# Designing a minibinder against a cyanobacterial Crp/Fnr family regulator

The target is a Crp/Fnr family transcriptional regulator from Cyanobacteriota.

Target sequence: MNYLVDFSTLKLKILAQLHDQQLLIVSQRRNGLILYKPYHAEFVGPGAAVGGLLDLDCQQVLPVGDLCLLSPKSLEERQRAYALRMQWIRLIREITSRQAPLQRAQKILEQFEGFNFKADTIDQLPDEAFALLVGVLPHTIREVRNSLMA

Starting binder sequence: SYKEIAKEYVKAYKRGEITAVQAIDLIFVLYIKSGDEDLLDLLFEVYKDEGYEPVREKTDDGYDELGVRPKRR

Co-folded model of the target and the binder:
């Protein structure tokens, strides 16, 4: 089956869950979810909360790796998932607040390589996703990716 | 301010007008938007009232985080 066909159906299901204000948790596996919002994107990594009141403005999603979403079973799980979501948000804020656009592009690509995803998973992510994550032009991401191929 | 709004959510929770889950969700949105670690104290109040033992913990990069565990007897 074509990966793009399956991916399309999954994206619609996830988006519906987010618009229904379901709070979900990204599983502890090597997976994640990119959220496209009106002016930026966010990444939600393993264990972190997605949806609820956080992501009502999400317009589209992009699964990373073999995405698995779970429901919290307790207030303890809910709080831990919120804490992990804040850690991802702070990581991105650190990149965007301190570094020039080229350095931001370099840093986000380094961070994703360090997340221990399969090599093909990272290579298949579009330049636009990284650009929206760290507030740069897609061309800036492409320049860095091309330089890494040399 | 986000802190004053969060205080009103705690009051509404204590008056029984919203649930603990509702208060936690509402306050955490304000915490994420502001980055104001003082909002963790308001989350602490809700978790303590629900019978948990909240604690402040430092992350590896030096930020305060909320840890939560059941109260001891």
């Amino acid at each position: 089956m074509n990966y793009l066909v399956d991916f399309s159906t999954l994206k619609l299901k996830i988006l519906a869950q987010l618009h229904d204000q379901q709070l979900l948790i990204v599983s502890q596996r090597r997976n994640g979810l990119i959220l496209y919002k009106p002016y930026h994107a966010e990444f939600v990594g393993p264990g972190a909360a997605v949806g609820g009141l956080l992501d009502l403005d999400c317009q589209q999603v992009l699964p990373v790796g073999d995405l698995c979403l779970l429901s919290p079973k307790s207030l303890e799980e809910r709080q831990r998932a919120y804490a992990l979501r804040m850690q991802w948000i702070r990581l991105i804020r650190e990149i965007t607040s301190r570094q020039a656009p080229l350095q931001r592009a370099q840093k986000i690509l380094e961070q994703f390589e360090g997340f221990n995803f399969k090599a093909d998973t990272i290579d298949q992510l579009p330049d636009e996703a990284f650009a929206l994550l760290v507030g740069v032009l897609p061309h800036t991401i492409r320049e860095v990716r091309n330089s890494l191929m040399a | 301010s986000y802190k004053e709004i969060a205080k009103e959510y705690v009051k509404a929770y204590k008056r029984g007008e919203i649930t603990a889950v509702q208060a936690i969700d509402l306050i955490f949105v304000l915490y994420i938007k502001s980055g104001d670690e003082d909002l963790l104290d308001l989350l602490f109040e809700v978790y303590k009232d629900e019978g948990y033992e909240p604690v402040r913990e430092k992350t590896d990069d030096g930020y305060d985080e909320l840890g939560v565990r059941p109260k001891r007897r």

Every structure and every effect on binding described here comes from computation, not from measurement.

## Round 1: p.Ile24Ser, p.Asp25Leu, p.Val29Ala and p.Arg69Tyr

Together, these substitutions are predicted to be severely damaging, and the starting design remains the baseline. The variant cannot be placed reliably on the target. In the baseline's second helix, Ile24 rests on target Leu75 and Val29 on target Leu53, while Asp25 forms a salt bridge with target Arg78 and a hydrogen bond with target Tyr82. Shrinking the hydrophobic side chains and removing the charge plausibly undermines this whole face. Binder Arg69, in the second strand, only grazes target Glu76.

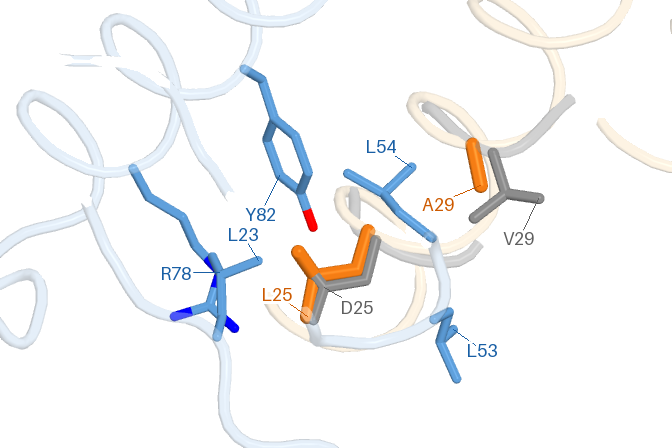
The p.Asp25Leu and p.Val29Ala substitutions, overlaid on the earlier pose near target Leu53, Arg78 and Tyr82, with old side chains gray, new ones orange and target residues blue. Here and below, any dashes link polar atoms that lie close in one sampled model; only those that persist from model to model count as bonds in the text.

## Round 2: p.Gly67Lys

With p.Gly67Lys, the design is more likely to bind, by the model, and becomes the baseline. Neither glycine nor lysine at this second-strand position keeps a contact with the target. Elsewhere, binder Val21 gains packing on target Leu75, and binder Ile32 on target Met86. The benefit may be indirect: replacing a flexible glycine could steady the strand.

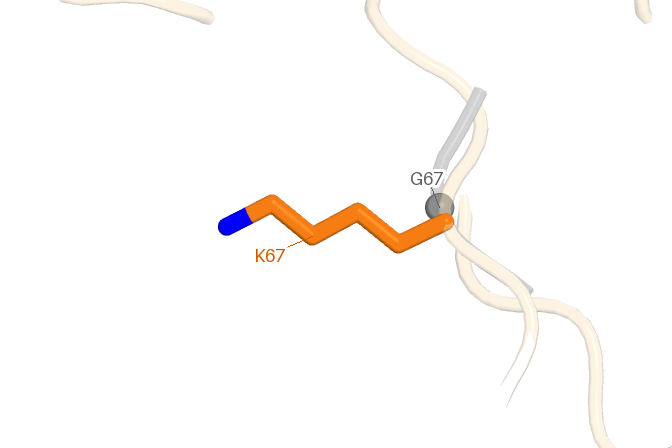
The p.Gly67Lys substitution, with no target residue near enough to draw.

## Round 3: p.Ile24Val and p.Tyr63His

This pair is predicted to be tolerated, with no clear gain, and is not carried forward. Binder residue 24 stays hydrophobic but moves its contact from target Leu75 to Tyr82. In the second strand, His63 lies against target Arg90 as the tyrosine does. Each replacement preserves the general character of its position, which may explain the small effect.

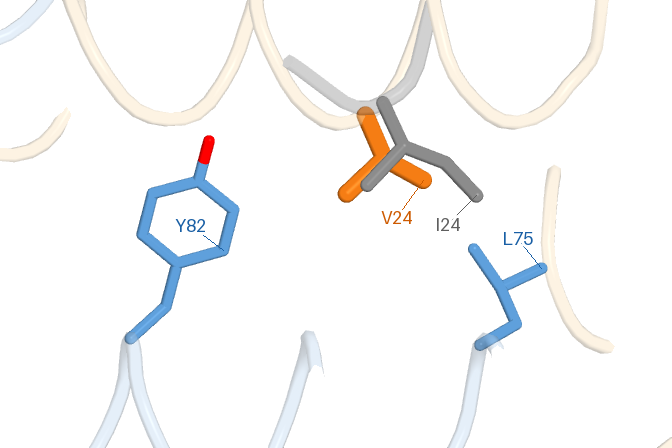
The p.Ile24Val substitution beside target Leu75 and Tyr82.

## Round 4: p.Glu37Lys

The model finds the p.Glu37Lys variant less likely to bind, so the baseline stands. Binder Glu37, in the third helix, forms a salt bridge with target Arg90, whereas lysine finds no lasting partner. Reversing the charge probably turns an attraction into a repulsion. A new backbone hydrogen bond between binder Asp64 and target Arg90 does not compensate.

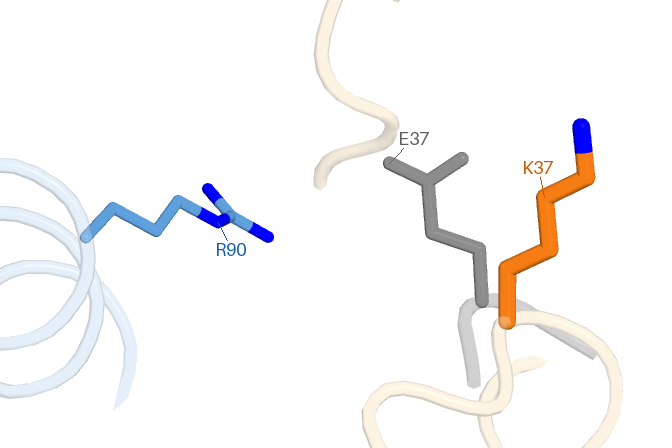
The p.Glu37Lys substitution near target Arg90.

## Round 5: p.Leu26Phe, p.Phe28Tyr, p.Leu66Gln and p.Val68Arg

The combination is predicted to be damaging and is dropped. In the second helix, Phe26 and Tyr28 keep their predecessors' packing on target Leu53 and Tyr82, respectively. The strand changes more. Binder Leu66 and Val68 both pack on target Gln79, with Leu66 adding a backbone hydrogen bond. In the variant the pose shifts, Gln66 loses its contacts, and Arg68 lies against target Pro46, near the like-charged target Arg30. Losing the strand's hold on Gln79 is a plausible cause, though it is not tested alone.

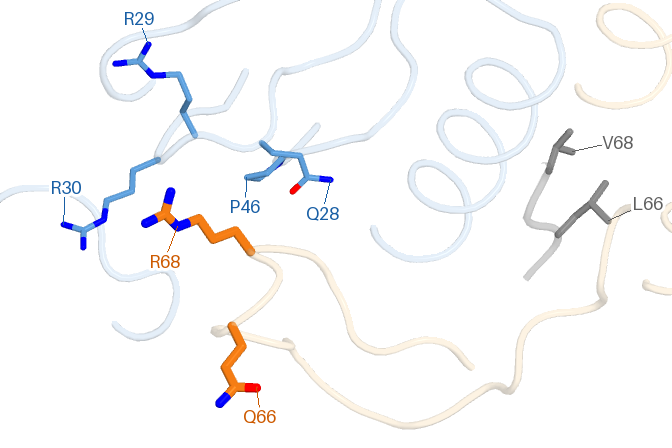
The p.Val68Arg and p.Leu66Gln substitutions, with the old binder overlaid on the new pose, near target Gln28, Arg29, Arg30 and Pro46.

## Round 6: p.Glu37Arg

A damaging effect is predicted for p.Glu37Arg, and the baseline keeps its glutamate. The salt bridge with target Arg90 disappears, as do binder Tyr31's hydrogen bond to that arginine and binder Ile32's packing on target Met86. Lysine and arginine both fare worse at position 37, suggesting that positive charge is unwelcome so near target Arg90.

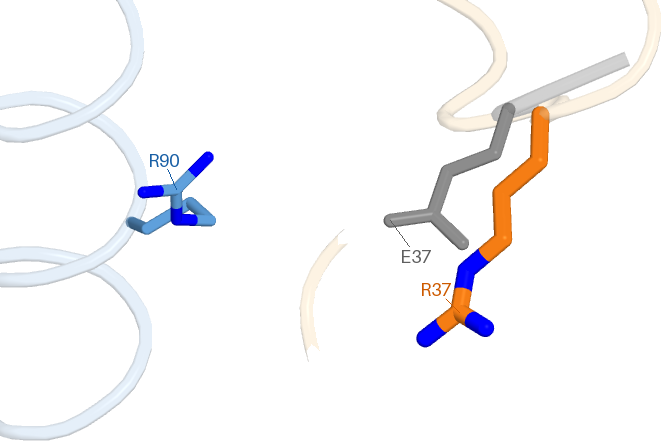
The p.Glu37Arg substitution near target Arg90.

## Round 7: p.Val21Ala and p.Leu66Phe

These substitutions are predicted to be tolerated, leaving the baseline unchanged. In the binder's second helix, the smaller Ala21 still touches target Arg78 but no longer reaches Leu75. Binder Phe66 retains both the backbone hydrogen bond and the packing with target Gln79. Other changes may cancel out: binder Phe28, Val29 and Ile32 gain packing, while Ile32 leaves target Ile89 and binder Tyr47 loses a hydrogen bond to target Gln79.

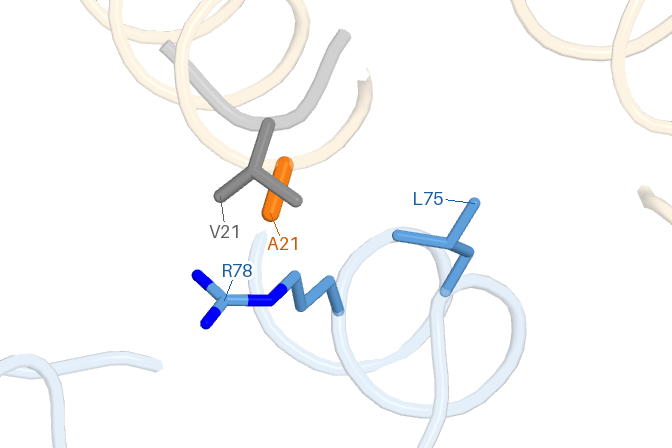
The p.Val21Ala substitution beside target Leu75 and Arg78.

## Round 8: p.Leu66Ile

By the model, p.Leu66Ile makes the design less likely to bind, and it is set aside. The contacts do not explain this, since binder Ile66 keeps the same backbone hydrogen bond and packing with target Gln79. Isoleucine branches closer to the backbone than leucine or phenylalanine, which might fit less comfortably here.

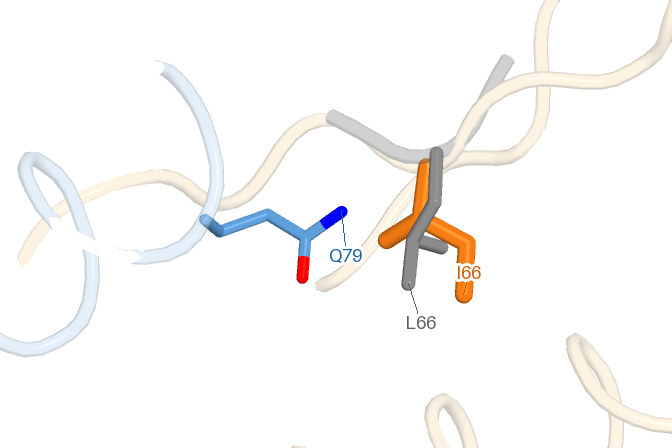
The p.Leu66Ile substitution beside target Gln79.

## Round 9: p.Tyr47His

The p.Tyr47His substitution is predicted to be damaging, so tyrosine stays. From the binder's third helix, Tyr47 packs on target Leu75 and Gln79 and hydrogen-bonds to the latter. Histidine retains only the packing on Gln79, and binder Leu66 also loses its backbone hydrogen bond there. Binder Ile24 and Glu50 gain packing, but the shorter ring apparently cannot replace tyrosine's reach and hydroxyl group.

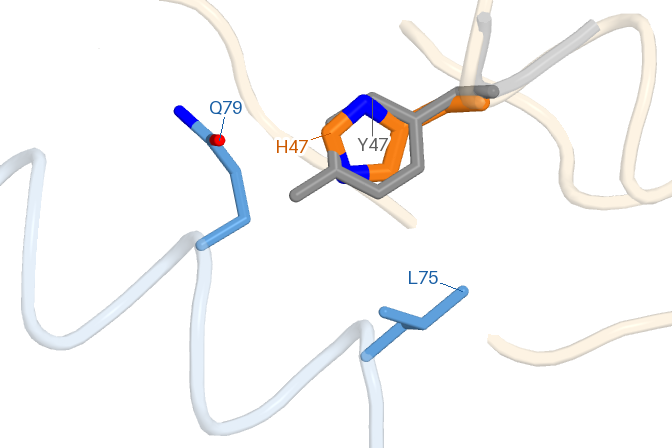
The p.Tyr47His substitution beside target Leu75 and Gln79.

## Round 10: p.Asp25Glu, p.Phe28Met, p.Tyr47Arg and p.Leu66Tyr

This variant is far less likely to bind, by the model, and is discarded. No dependable pose emerges. In the baseline, Asp25 and Phe28 engage target Tyr82, Asp25 also pairs with target Arg78, and Tyr47 and Leu66 hold target Gln79. Glutamate preserves the charge but lengthens the side chain, while methionine and arginine remove aromatic rings. With so much altered, no single substitution can be blamed.

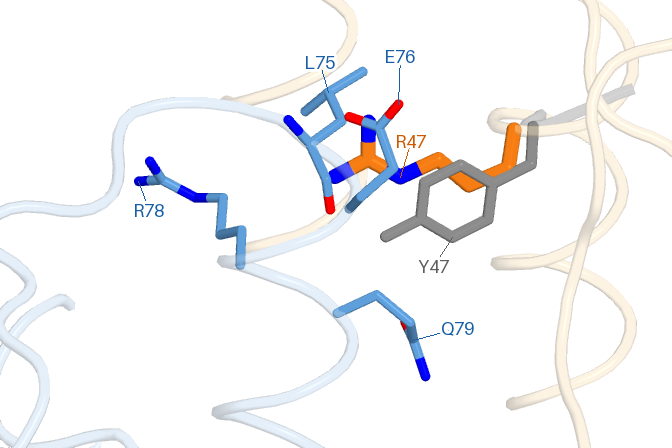
The p.Tyr47Arg substitution, overlaid on the earlier pose near target Leu75, Glu76, Arg78 and Gln79.

## Round 11: p.Tyr52Ile

On its own, p.Tyr52Ile is predicted to be severely damaging, and the baseline holds. Binder Tyr52 sits in a loop and covers target Leu75 and Glu76. Isoleucine reaches only Leu75, and binder Leu66 stops packing on target Gln79. These modest losses hardly account for so large an effect, but they suggest that a broad ring serves this spot better than a compact hydrophobic side chain.

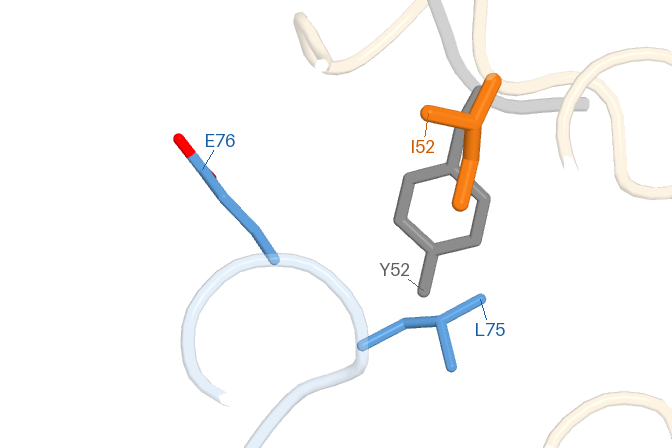
The p.Tyr52Ile substitution beside target Leu75 and Glu76.

## Round 12: p.Asp25Arg, p.Val29Ile, p.Tyr47Gln and p.Lys71Leu

The prediction for this set is strongly damaging, and none of it is kept. The binder adopts a different pose. Instead of meeting target Arg78 and Tyr82, binder Arg25 forms salt bridges with target Glu42 and Asp55, close to the like-charged target Lys37 and Arg85. Binder Ile29 moves from target Leu53 to Leu54 and Met86. Binder Gln47 abandons target Leu75 and Gln79 and merely brushes Leu53, while loop residue 71 loses a marginal contact with target Glu76. The new salt bridges apparently cannot make up for the original interface.

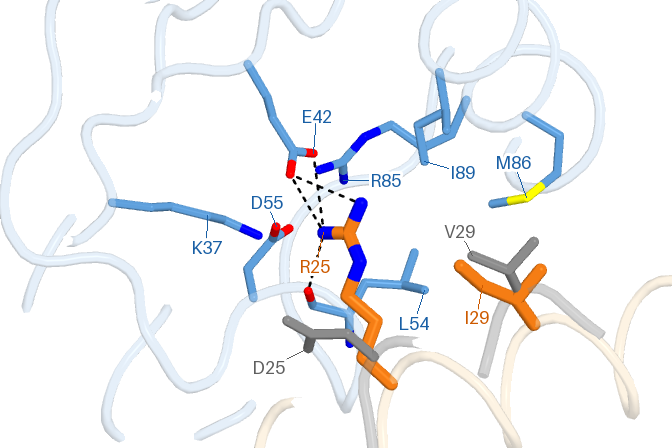
The p.Asp25Arg and p.Val29Ile substitutions, with the old binder overlaid on the new pose, near target Lys37, Glu42, Leu54, Asp55, Arg85 and Met86.

## Round 13: p.Tyr63Phe and p.Arg69Lys

This pair is predicted to be advantageous and joins p.Gly67Lys in the baseline. Binder Phe63 still packs on target Arg90, so that contact needs no hydroxyl. Binder Lys69 gives up the arginine's faint contact with target Glu76. Binder Phe28, Val29 and Ile32 gain packing on target Gln79, Leu54 and Tyr82, respectively, while Ile32 leaves target Ile89 and binder Tyr47 loses a hydrogen bond to target Gln79. The same rearrangement brings no gain in round 7, so contacts alone do not explain this result.

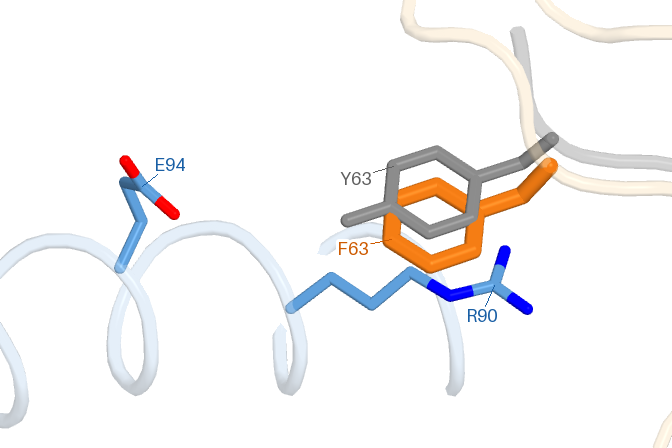
The p.Tyr63Phe substitution near target Arg90 and Glu94.

## Round 14: p.Val21Lys and p.Phe28Tyr

With these substitutions the design is much less likely to bind, by the model, and the baseline is retained. The complex has no trustworthy pose. Baseline Val21 packs on target Arg78, so lysine would bring like charges together. Baseline Phe28 lies against target Gln79 and Tyr82, where an added hydroxyl may be hard to accommodate. Either or both could be responsible.

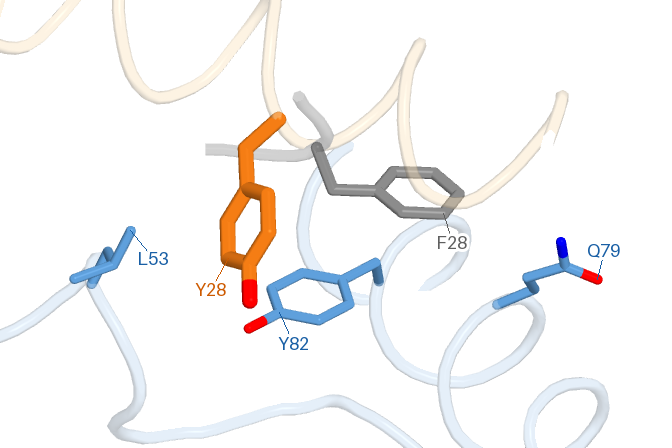
The p.Phe28Tyr substitution near target Leu53, Gln79 and Tyr82.

## Round 15: p.Ala20Trp, p.Leu26Met, p.Phe28Trp and p.Tyr52Asp

Taken together, these changes are predicted to be damaging and are not adopted. In the binder's second helix, Trp20 packs on target Leu75, which alanine only skims, and Trp28 adds target Ala83 to its contacts with Gln79 and Tyr82. Binder Met26, like leucine, scarcely reaches target Leu53. However, binder Asp52 loses the tyrosine's contact with target Leu75, and binder Ile24 and Tyr47 leave it too. The added bulk seems a poor exchange for the original packing around that leucine.

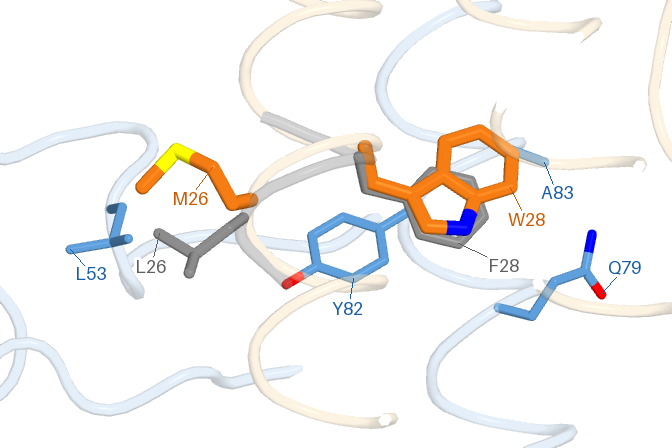
The p.Phe28Trp and p.Leu26Met substitutions near target Leu53, Gln79, Tyr82 and Ala83.

## Round 16: p.Tyr31Trp, p.Glu37Pro, p.Lys48Asp and p.Pro70Asp

The model rates this variant more likely to bind, and it becomes the baseline. In the second helix, Trp31 gives up the tyrosine's hydrogen bond to target Arg90 but spreads from target Met86 onto Ala83. Binder Ile32 gains packing on target Arg85, and binder Tyr52 on target Glu76. Binder Pro37 forfeits the salt bridge to target Arg90, so that bridge is dispensable here; unlike lysine or arginine, proline adds no positive charge. Binder residue 48 has no stable contact before or after, and loop residue Asp70 brings a like charge near target Glu76. Broader packing may outweigh these costs, but no substitution can be credited individually.

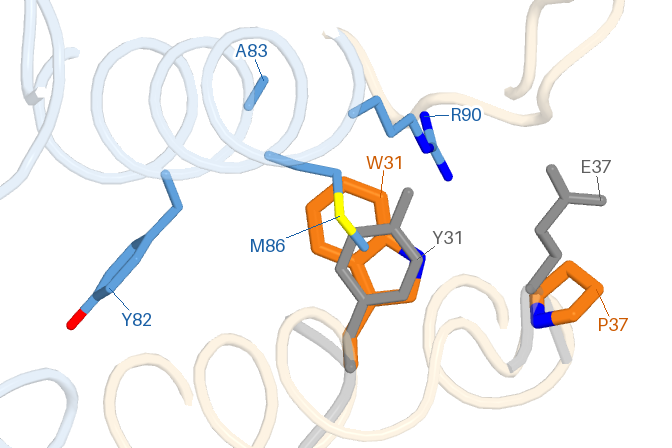
The p.Tyr31Trp and p.Glu37Pro substitutions near target Tyr82, Ala83, Met86 and Arg90.

## Round 17: p.Val21Gln, p.Ile24Met, p.Tyr47Asn and p.Asp64Tyr

This group is predicted to be damaging, so the baseline stays. The binder settles in another pose. Its Gln21 turns marginal contacts into hydrogen bonds with target Arg78 and the Leu75 backbone, and its Tyr64 moves from the fringe of target Arg90 to Gly114 and Phe115. Binder Met24 leaves target Leu75 for Tyr82 and Met86. Binder Asn47 lies on target Ala83 and Met86, surrendering the tyrosine's packing and hydrogen bonds to the backbone of target Leu75 and Gln79. Losing that anchor may be what lets the binder move.

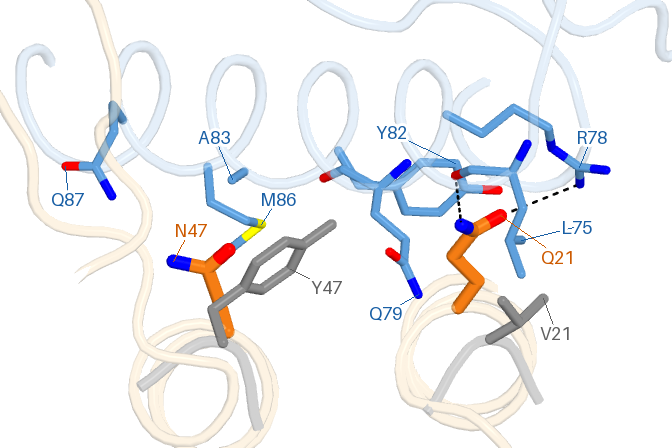
The p.Tyr47Asn and p.Val21Gln substitutions, with the old binder overlaid on the new pose, near target Leu75, Arg78, Gln79, Tyr82, Ala83 and Met86.

## Round 18: p.Asp25Tyr and p.Val68Asn

Severe damage is predicted for this pair, which is not carried forward. The model finds no convincing pose. Tyrosine at binder position 25 is bulky and cannot reproduce aspartate's salt bridge with target Arg78. Asparagine at binder position 68 replaces a nonpolar strand residue that packs on target Gln79 and makes a backbone hydrogen bond to it. Both changes could plausibly loosen the interface.

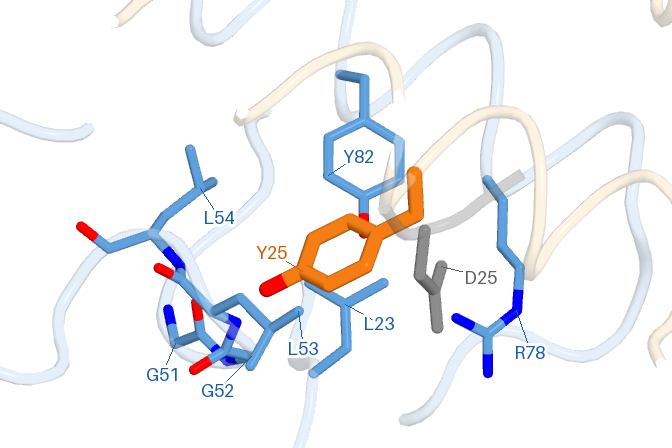
The p.Asp25Tyr substitution, overlaid on the earlier pose near target Leu53, Leu54, Arg78 and Tyr82.

## Round 19: p.Tyr47Glu, p.Glu50Ile, p.Tyr52Ile and p.Asp70Tyr

By the model, this design is far less likely to bind, and the baseline is unchanged. Its position on the target is unresolved. Baseline Tyr47, Glu50 and Tyr52 all pack on target Leu75, so that patch is rebuilt at once. Removing binder Asp70's like charge near target Glu76 brings no rescue. The result fits the earlier losses from replacing either tyrosine alone.

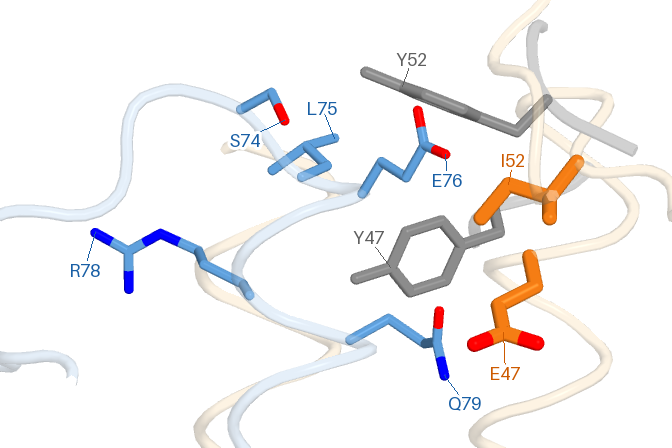
The p.Tyr47Glu and p.Tyr52Ile substitutions, overlaid on the earlier pose near target Leu75, Glu76, Arg78 and Gln79.

## The final design

The best design comes from round 16 and carries p.Tyr31Trp, p.Glu37Pro, p.Lys48Asp, p.Tyr63Phe, p.Gly67Lys, p.Arg69Lys and p.Pro70Asp. By the model, it is far more likely to bind than the starting design, and its interface is predicted with confidence.

Final binder sequence: SYKEIAKEYVKAYKRGEITAVQAIDLIFVLWIKSGDPDLLDLLFEVYDDEGYEPVREKTDDGFDELKVKDKRR

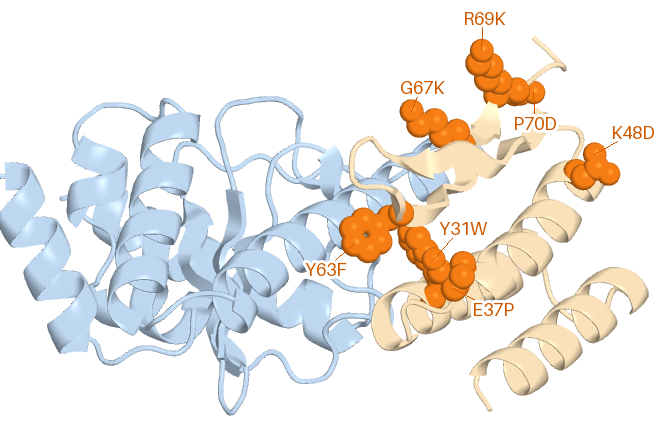
The whole final complex, with the target pale blue, the binder pale orange and the side chains that differ from the start as orange spheres.

## What this target wants from a binder

The predictions favor a binder that covers the target's helical surface from Leu75 to Arg90, along with loop residues Leu53 and Leu54. The clearest preferences are for tyrosines at binder positions 47 and 52, which surround target Leu75, with Tyr47 also hydrogen-bonding to the target backbone. Replacing either alone weakens predicted binding.

On the binder's second helix, the predictions favor Asp25 facing target Arg78 and Tyr82. Every variant lacking it fares far worse, although each carries other changes. Around it belong hydrophobic side chains: Ile24 on target Leu75, Phe28 on Gln79 and Tyr82, Val29 on Leu53 and Leu54, Trp31 on Ala83 and Met86, and Ile32 between Leu54 and the target helix.

On the binder's second strand, the favored arrangement has a ring at position 63 against target Arg90, Glu65 hydrogen-bonded to target Gln87, and nonpolar Leu66 and Val68 making backbone hydrogen bonds with target Gln79. Lysine is preferred to glycine at position 67, despite making no steady contact.

The predictions argue against positive charge at binder position 37 and isoleucine at position 66. Less directly, they disfavor positive charge facing target Arg78, polar replacements at binder positions 66 and 68, and new contacts gained at the cost of the original pose.